# Fitting a nanobody to a Flavobacteriales transporter

An arginine sits in a loop of this Flavobacteriales transporter, offering a positive charge and several hydrogen-bond donors to the nanobody designed against it. Nearby lie exposed strand backbone and hydrophobic side chains. All structures and binding effects here are computed rather than measured, so they may be mistaken.

Target sequence: MRHSKKLFLYVLLLFTSHTFSQGRVDGFYKGKGKTEVVLGGGAQLEGNYFAGRDKVGVSRNIFYGNLFVAMGLLDQLDVYLAVPYISINDVMSVQDGSVFVKMKLLERSIGAGNFSLSFAAGYSAPLAPYQTEGLNAIGQLTKMWDFRPVVHYSTDKWFGTFQAAFNPKSDPTPDAMGAALKFGQAGASFYWDAWYEYQYSFGGLDYRGTPTPSTFKQLGVDYHKVGVTAYKPIFERLGAYVAFSYALTGRNIGQGPGFHGGVVLKSGN

Starting nanobody: QVQLQESGGGLVQAGGSLRLSCAASGSIDRFLGMTWYRQAPGKQREWVATMFSNGKILYASSVEGRFTLSRDNAKNTVYLQMNSLKPEDTAVYYCNLETSKHHYWGQGTQVTVSS

Here is the predicted structure of the unmutated complex.
Amino acid sequence: MRHSKKLFLYVLLLFTSHTFSQGRVDGFYKGKGKTEVVLGGGAQLEGNYFAGRDKVGVSRNIFYGNLFVAMGLLDQLDVYLAVPYISINDVMSVQDGSVFVKMKLLERSIGAGNFSLSFAAGYSAPLAPYQTEGLNAIGQLTKMWDFRPVVHYSTDKWFGTFQAAFNPKSDPTPDAMGAALKFGQAGASFYWDAWYEYQYSFGGLDYRGTPTPSTFKQLGVDYHKVGVTAYKPIFERLGAYVAFSYALTGRNIGQGPGFHGGVVLKSGN
Amino acid sequence: QVQLQESGGGLVQAGGSLRLSCAASGSIDRFLGMTWYRQAPGKQREWVATMFSNGKILYASSVEGRFTLSRDNAKNTVYLQMNSLKPEDTAVYYCNLETSKHHYWGQGTQVTVSS
Repeated sequence: MRHSKKLFLYVLLLFTSHTFSQGRVDGFYKGKGKTEVVLGGGAQLEGNYFAGRDKVGVSRNIFYGNLFVAMGLLDQLDVYLAVPYISINDVMSVQDGSVFVKMKLLERSIGAGNFSLSFAAGYSAPLAPYQTEGLNAIGQLTKMWDFRPVVHYSTDKWFGTFQAAFNPKSDPTPDAMGAALKFGQAGASFYWDAWYEYQYSFGGLDYRGTPTPSTFKQLGVDYHKVGVTAYKPIFERLGAYVAFSYALTGRNIGQGPGFHGGVVLKSGN
Repeated sequence: QVQLQESGGGLVQAGGSLRLSCAASGSIDRFLGMTWYRQAPGKQREWVATMFSNGKILYASSVEGRFTLSRDNAKNTVYLQMNSLKPEDTAVYYCNLETSKHHYWGQGTQVTVSS
């Protein structure tokens, strides 16, 4: 006998880096004909920066906004759209827009839960000719593909998700790979997760390194980030979330606490 | 507006020393870092050393152990002490100030190391 499971579909795009935004997908699906719109924002209050891997004291106040749209075309097929807006100190712009398609390839009952394997493919590109140079750079003006297998296991009480990502990027920005782990509970009236995200760039140059980059577009960005999210439905088609993130260490990236929040609007049929 | 004035360049024999100064004048918004670059004829500009606002200093591998960056906060001046100079250190040396809003560049000072 199959139990009905209320699934609150949350996709949190954490723009925790001033230079590189990678869309993140999860192991949940919206359902055929359902749409979710997230209007989010937050601040990242950085007191450190990694010049290459050397921690230096650079203060940056990052404020951002985020529009995210998720559409269930089929029960096993979602499409995502993201548009971030970023302000670093006095420099601001819309950053990179992205589109993802995610398809469930395999689903099986295993033990007390459900296992699924999905594959997502995405593309992102700059939406404006924003500043790429200096410590206040918005990003790298990079076109990027994202290819990511997603493994998801869920029970009535908890879920876990693992993702790997491969990111070919336009020259001169180095290609990257990543991984993410998420664990949490997706209940009927409350959702929470804790997550870990990793990015590794294949080569690239370092800020204040040898050889010296001629442009920030050449920087390799690596990071280890952690965070938590909590979400609660308020009305039938409206919910709200709060989140926290922190970069534990990295390469050519800022470090400081990130505080996020927003509203989630859902539409059916 | 910020203006940067480099001084202290000159001609020196190999093995000698020079001390470069970079003095900042004008209204400075939040300081992020001050950097020395150098450029030899026919070559691209090369990073030499950077002092960040928290006092952390990074050096290029080609000069580490020989060059020392220091700051006099009262005078808004950063110094580059260059010891054990080699002919390959011959270049025009430029200072650069990065603030929360802008990059500023000096006009440069010539360093010539004869063998």

Numbering is sequential along each chain, without an antibody scheme. At the start, the binder's Thr35, Tyr37, Trp47 and Thr50 surround that arginine, target Arg208. CDR2 lies along target Val56 to Val58, while CDR1 and CDR3 meet target Leu135. Each variant is compared with the parent, the best design so far.

## 1. What do Gly33 to Ala, Ser100 to Thr and His102 to Gly do?

The variant is predicted to bind far more tightly. In CDR3, Thr100 keeps serine's backbone hydrogen bond to target Asn136, and adds packing against target Asn89 and both backbone and side-chain hydrogen bonds to target Asp90. Gly102 grazes target Asn136, where histidine had no steady contact, and position 33 in CDR1 makes none before or after. Threonine's branched side chain may steady the loop, though no substitution is isolated. All three carry forward.

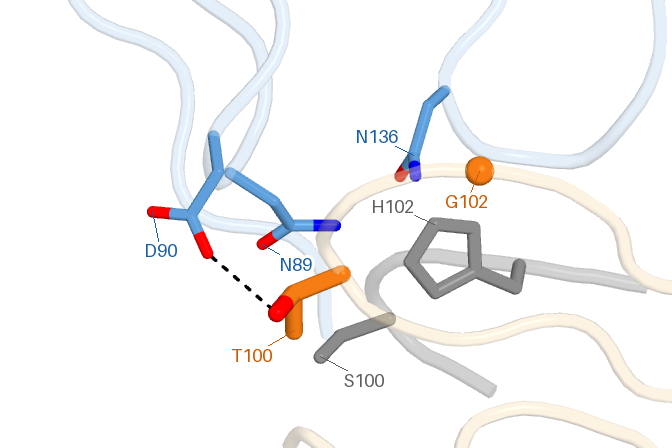
Ser100 to Thr and His102 to Gly near target Asn89, Asp90 and Asn136, with old side chains gray, new ones orange and target residues blue. Each close-up shows one of several predicted models, with close polar atoms joined by dashes; only those that persist from model to model count as bonds in the text.

## 2. What about Leu32 to Pro, Phe52 to Ile and Thr100 to Asn?

The predicted loss is large, with no reliable binding pose. In the parent, Leu32 touches target Leu135, and Phe52 in CDR2 rests against target Val56, Val58, Leu135 and Tyr207. Isoleucine may cover that hydrophobic patch poorly and proline may distort CDR1, but their effects cannot be separated from that of Asn100.

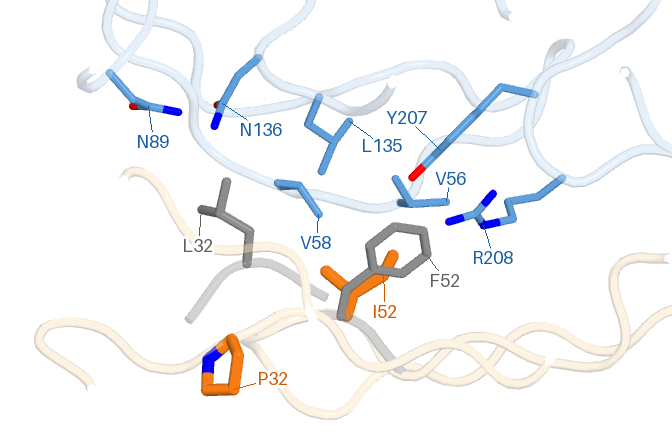
Phe52 to Ile and Leu32 to Pro, laid onto the parent's pose near target Val56, Val58, Leu135 and Tyr207.

## 3. How does Asn54 to Ile fare?

It underperforms badly in silico and yields no dependable pose. The parent's Asn54, in CDR2, hydrogen-bonds to the backbone of target Val56 and Gly57. Isoleucine's side chain cannot do that, and its branched bulk probably fits poorly so close to the strand.

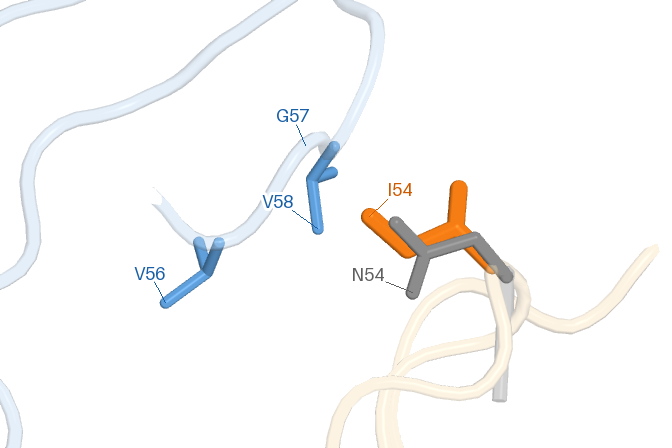
Asn54 to Ile, laid onto the parent's pose beside target Val56, Gly57 and Val58.

## 4. What follows from Thr35 to Asn, Thr100 to Glu and Gly102 to Arg?

The modelled interface deteriorates sharply. Asn35 preserves the hydrogen bond to target Arg208, but Glu100 loses both of threonine's bonds to target Asp90, and Arg102 finds no steady partner. Repulsion between the two acidic side chains may contribute. A salt bridge gained between the binder's Glu98 and target Arg208 does not compensate.

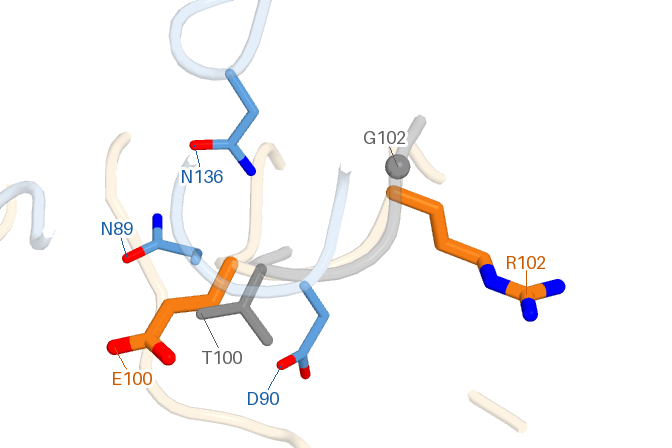
Thr100 to Glu and Gly102 to Arg near target Asn89, Asp90 and Asn136.

## 5. And Arg30 to Gln, Thr35 to Glu and Lys101 to Asn?

This variant is predicted to bind much more weakly, and its placement is uncertain. It removes positive charges from Arg30, which brushes target Asn89, and Lys101, which lies against target Asp90. Glutamate might seem a natural partner for target Arg208, but could crowd the space where Thr35 bonds to it. Any of the three could be responsible.

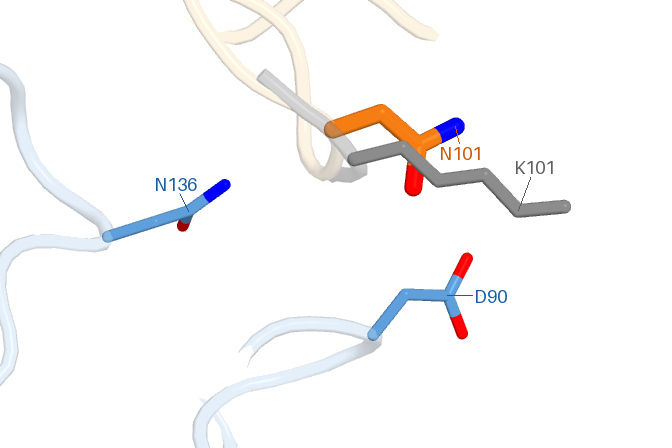
Lys101 to Asn near target Asp90 and Asn136.

## 6. Where do Thr35 to Ala, Phe52 to Arg and Lys101 to Gln lead?

They bring a large predicted loss and no trustworthy pose. Ala35 lacks the hydroxyl that bonds to target Arg208, Arg52 brings charge to a hydrophobic patch, and Gln101 removes a positive charge beside target Asp90. Each is a plausible cost.

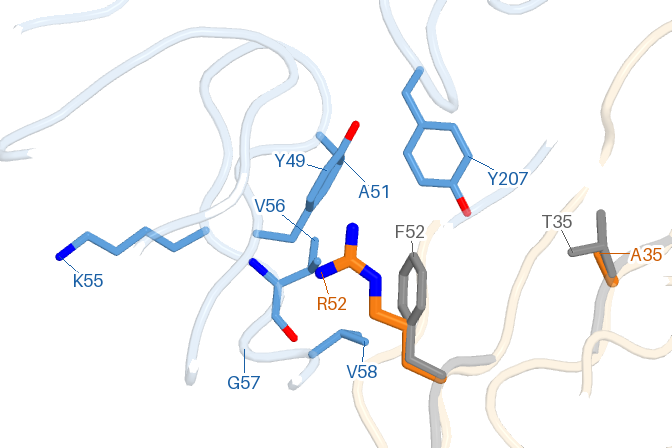
Phe52 to Arg and Thr35 to Ala, laid onto the parent's pose near target Val56, Val58 and Tyr207.

## 7. What happens with Leu32 to Tyr, Asn54 to Lys and Leu58 to Phe?

The design heavily underperforms in silico, with no convincing placement. The parent's Leu32 and Leu58 lean on target Leu135 and Val56 respectively, and rings may be too bulky there. Lys54, like isoleucine earlier, puts a larger side chain against the target strand.

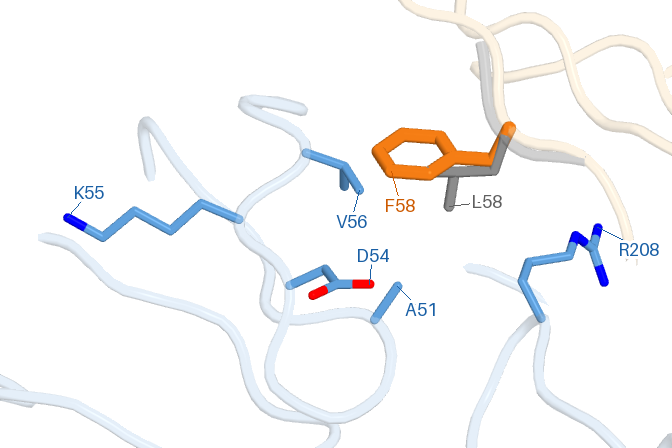
Leu58 to Phe, laid onto the parent's pose near target Asp54, Val56 and Arg208.

## 8. What is the effect of Leu32 to Gly, Phe52 to Trp and Thr100 to Ile?

Binding is predicted to be far weaker, and the pose is unresolved. Gly32 gives up the side chain that meets target Leu135, while Trp52 may overfill the patch that phenylalanine covers. Ile100 keeps threonine's branching but adds bulk near target Asn89. Their separate effects are unknown.

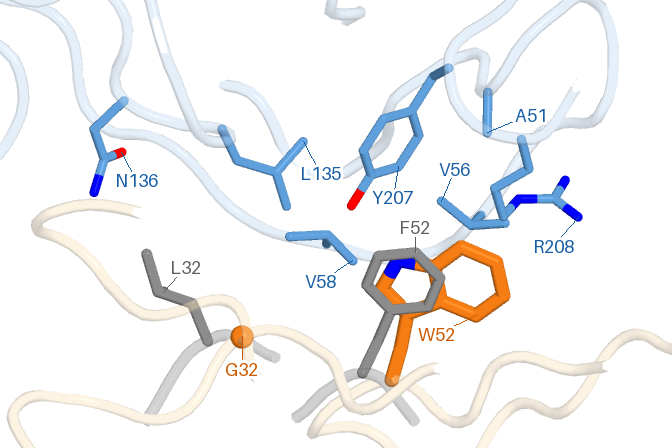
Phe52 to Trp and Leu32 to Gly near target Val56, Val58, Leu135 and Tyr207.

## 9. How about Arg30 to Tyr, Leu58 to Phe and Gly102 to Asp?

A large predicted loss follows, without a credible pose. Arg30 and Gly102 touch the target only lightly in the parent, so their contacts explain little. Phe58 may again crowd target Val56, and the added negative charge may sit poorly near target Asp90.

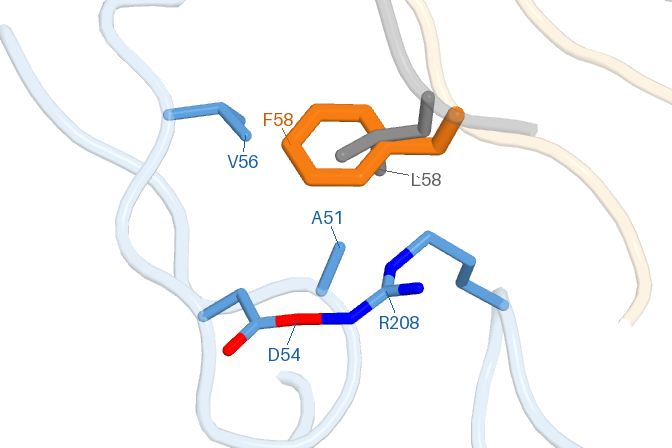
Leu58 to Phe near target Asp54, Val56 and Arg208.

## 10. What comes of Phe52 to Tyr, Thr100 to Ser and Gly102 to His?

The modelled interface deteriorates greatly, leaving no reliable pose. Ser100 and His102 restore the starting residues, probably forfeiting the bonds to target Asp90. Since the starting design does find a pose with both, suspicion also falls on Tyr52, whose hydroxyl may not suit the hydrophobic patch.

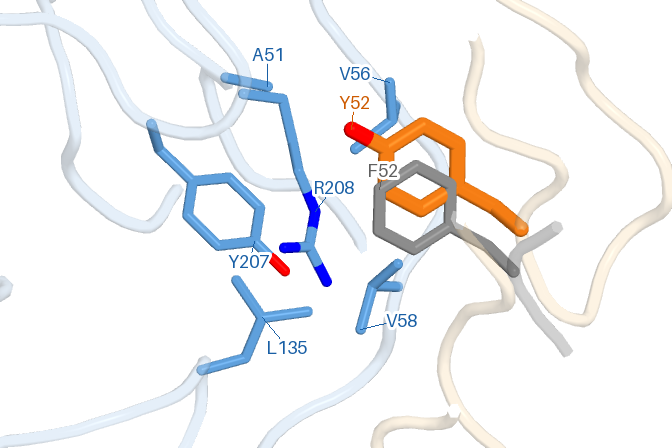
Phe52 to Tyr near target Val56, Val58, Leu135 and Tyr207.

## 11. What do Phe52 to Ile, Thr100 to Met and Lys101 to Thr change?

The variant underperforms by a wide margin in silico and cannot be placed with confidence. It again removes the ring at binder position 52, and replaces both CDR3 residues that meet target Asp90. Every replacement of Phe52 so far accompanies a loss, though always alongside other substitutions.

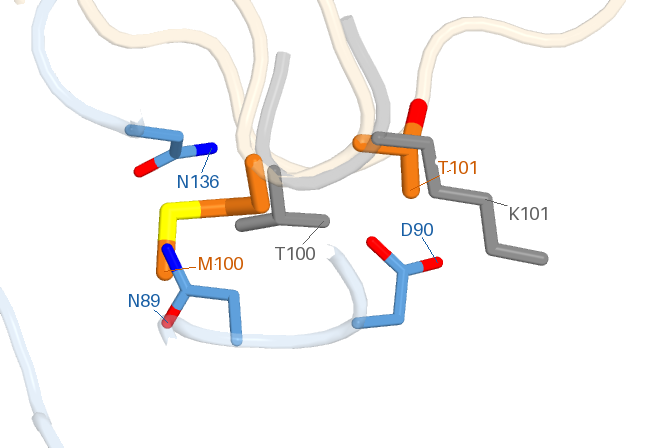
Thr100 to Met and Lys101 to Thr near target Asn89, Asp90 and Asn136.

## 12. What does His103 to Met do?

It is predicted to bind more tightly and becomes the parent. This CDR3 position keeps its packing against target Glu133 but loses a hydrogen bond to that residue's backbone. Elsewhere, the binder's Arg30 gains a bond to the backbone of target Ser59 and Leu32 reaches target Val58, while some other contacts lapse. Flexible methionine may let the interface settle differently, since the local contacts do not explain the gain.

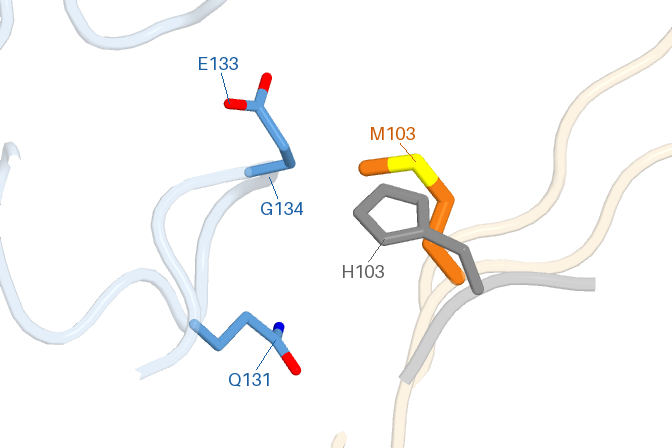
His103 to Met near target Gln131, Glu133 and Gly134.

## 13. How does Glu98 to Gln compare?

The variant is predicted to bind more weakly. In this parent, Glu98 in CDR3 forms a salt bridge with target Arg208 and hydrogen-bonds to target Tyr207 and the backbone of target Leu135. Glutamine keeps the Leu135 bond but loses the other two. Its shape is nearly the same, which points to the missing charge.

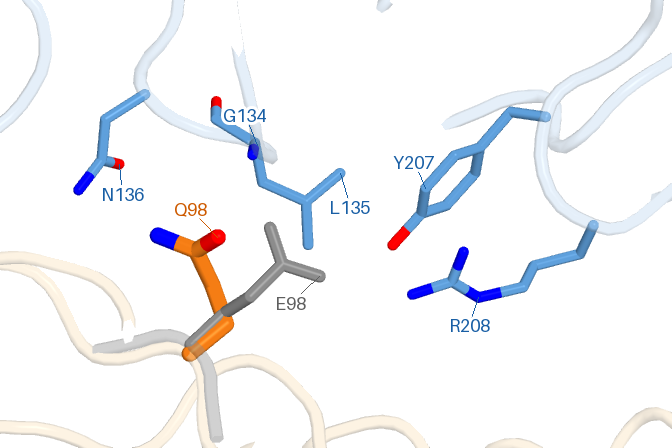
Glu98 to Gln near target Leu135, Tyr207 and Arg208.

## 14. What about Thr100 to Val?

Predicted binding is essentially unchanged, and Thr100 stays. Valine keeps the packing against target Asn89 and the backbone bonds to target Asp90 and Asn136. Threonine's side-chain bond to that aspartate is already absent in this parent, so a compact, branched shape seems to matter more than the hydroxyl.

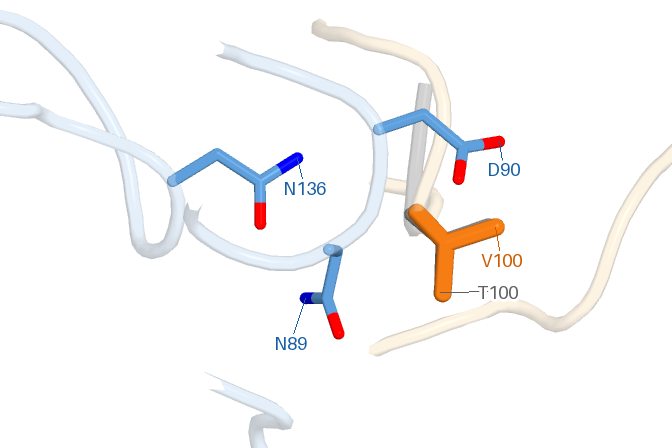
Thr100 to Val near target Asn89, Asp90 and Asn136.

## 15. How do Asp29 to Ser, Asn54 to Gly and Lys101 to Arg fare?

Together they give a predicted gain, and all carry forward. Ser29 in CDR1 has no steady contact but removes a negative charge close to target Asp90, against which Arg101 packs as lysine did. Gly54 forms a backbone-to-backbone hydrogen bond with target Gly57, where this parent's asparagine only packs. Less repulsion and a closer approach to the strand may both help, but neither is tested alone.

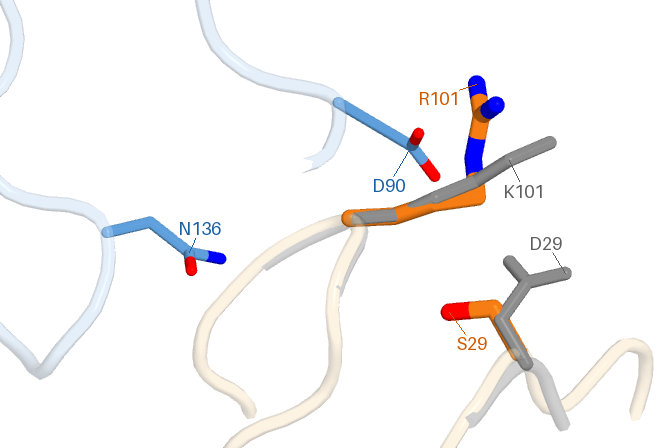
Lys101 to Arg and Asp29 to Ser near target Asp90 and Asn136.

## 16. What happens with Glu98 to Asp?

It performs about like the parent in silico, so Glu98 stays. The shorter aspartate keeps the bond to the backbone of target Leu135 but no longer reaches target Tyr207 or Arg208. Glutamine loses those same contacts and underperforms, suggesting that nearby negative charge matters more than a direct salt bridge.

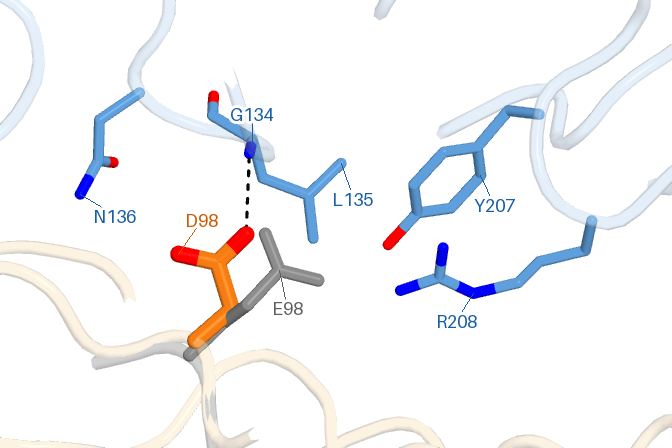
Glu98 to Asp near target Gly134, Leu135, Tyr207 and Arg208.

## Which design comes out best?

Variant 15 does, combining the substitutions of variants 1, 12 and 15. It is predicted to bind far more tightly than the start, with a confidently modelled interface.

Final nanobody: QVQLQESGGGLVQAGGSLRLSCAASGSISRFLAMTWYRQAPGKQREWVATMFSGGKILYASSVEGRFTLSRDNAKNTVYLQMNSLKPEDTAVYYCNLETTRGMYWGQGTQVTVSS

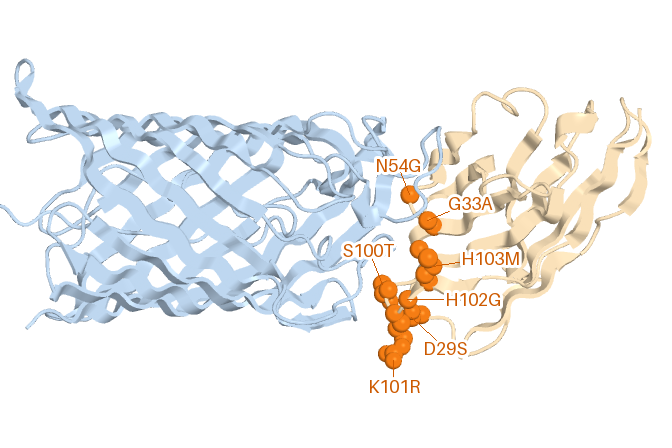
The whole final complex, with the target pale blue, the binder pale orange and side chains that differ from the start as orange spheres.

## What does this target want from a binder?

The predictions favor surrounding target Arg208 with the hydroxyls of Thr35, Tyr37 and Thr50, the ring of Trp47, and an acidic residue at binder position 98. They favor Phe52, Leu32 and Leu58 on the hydrophobic surface of target Val56, Val58, Leu135 and Tyr207, although that evidence comes from combined substitutions.

Binder position 54 does best as glycine, bonding to the target strand through its backbone. In CDR3, the models favor threonine or valine at 100, a positive residue at 101, glycine at 102 and methionine at 103, with the loop's backbone bonding to target Asp90 and Asn136. They argue against bulk at binder position 54, a neutral residue at 98 and, more tentatively, negative charge near target Asp90.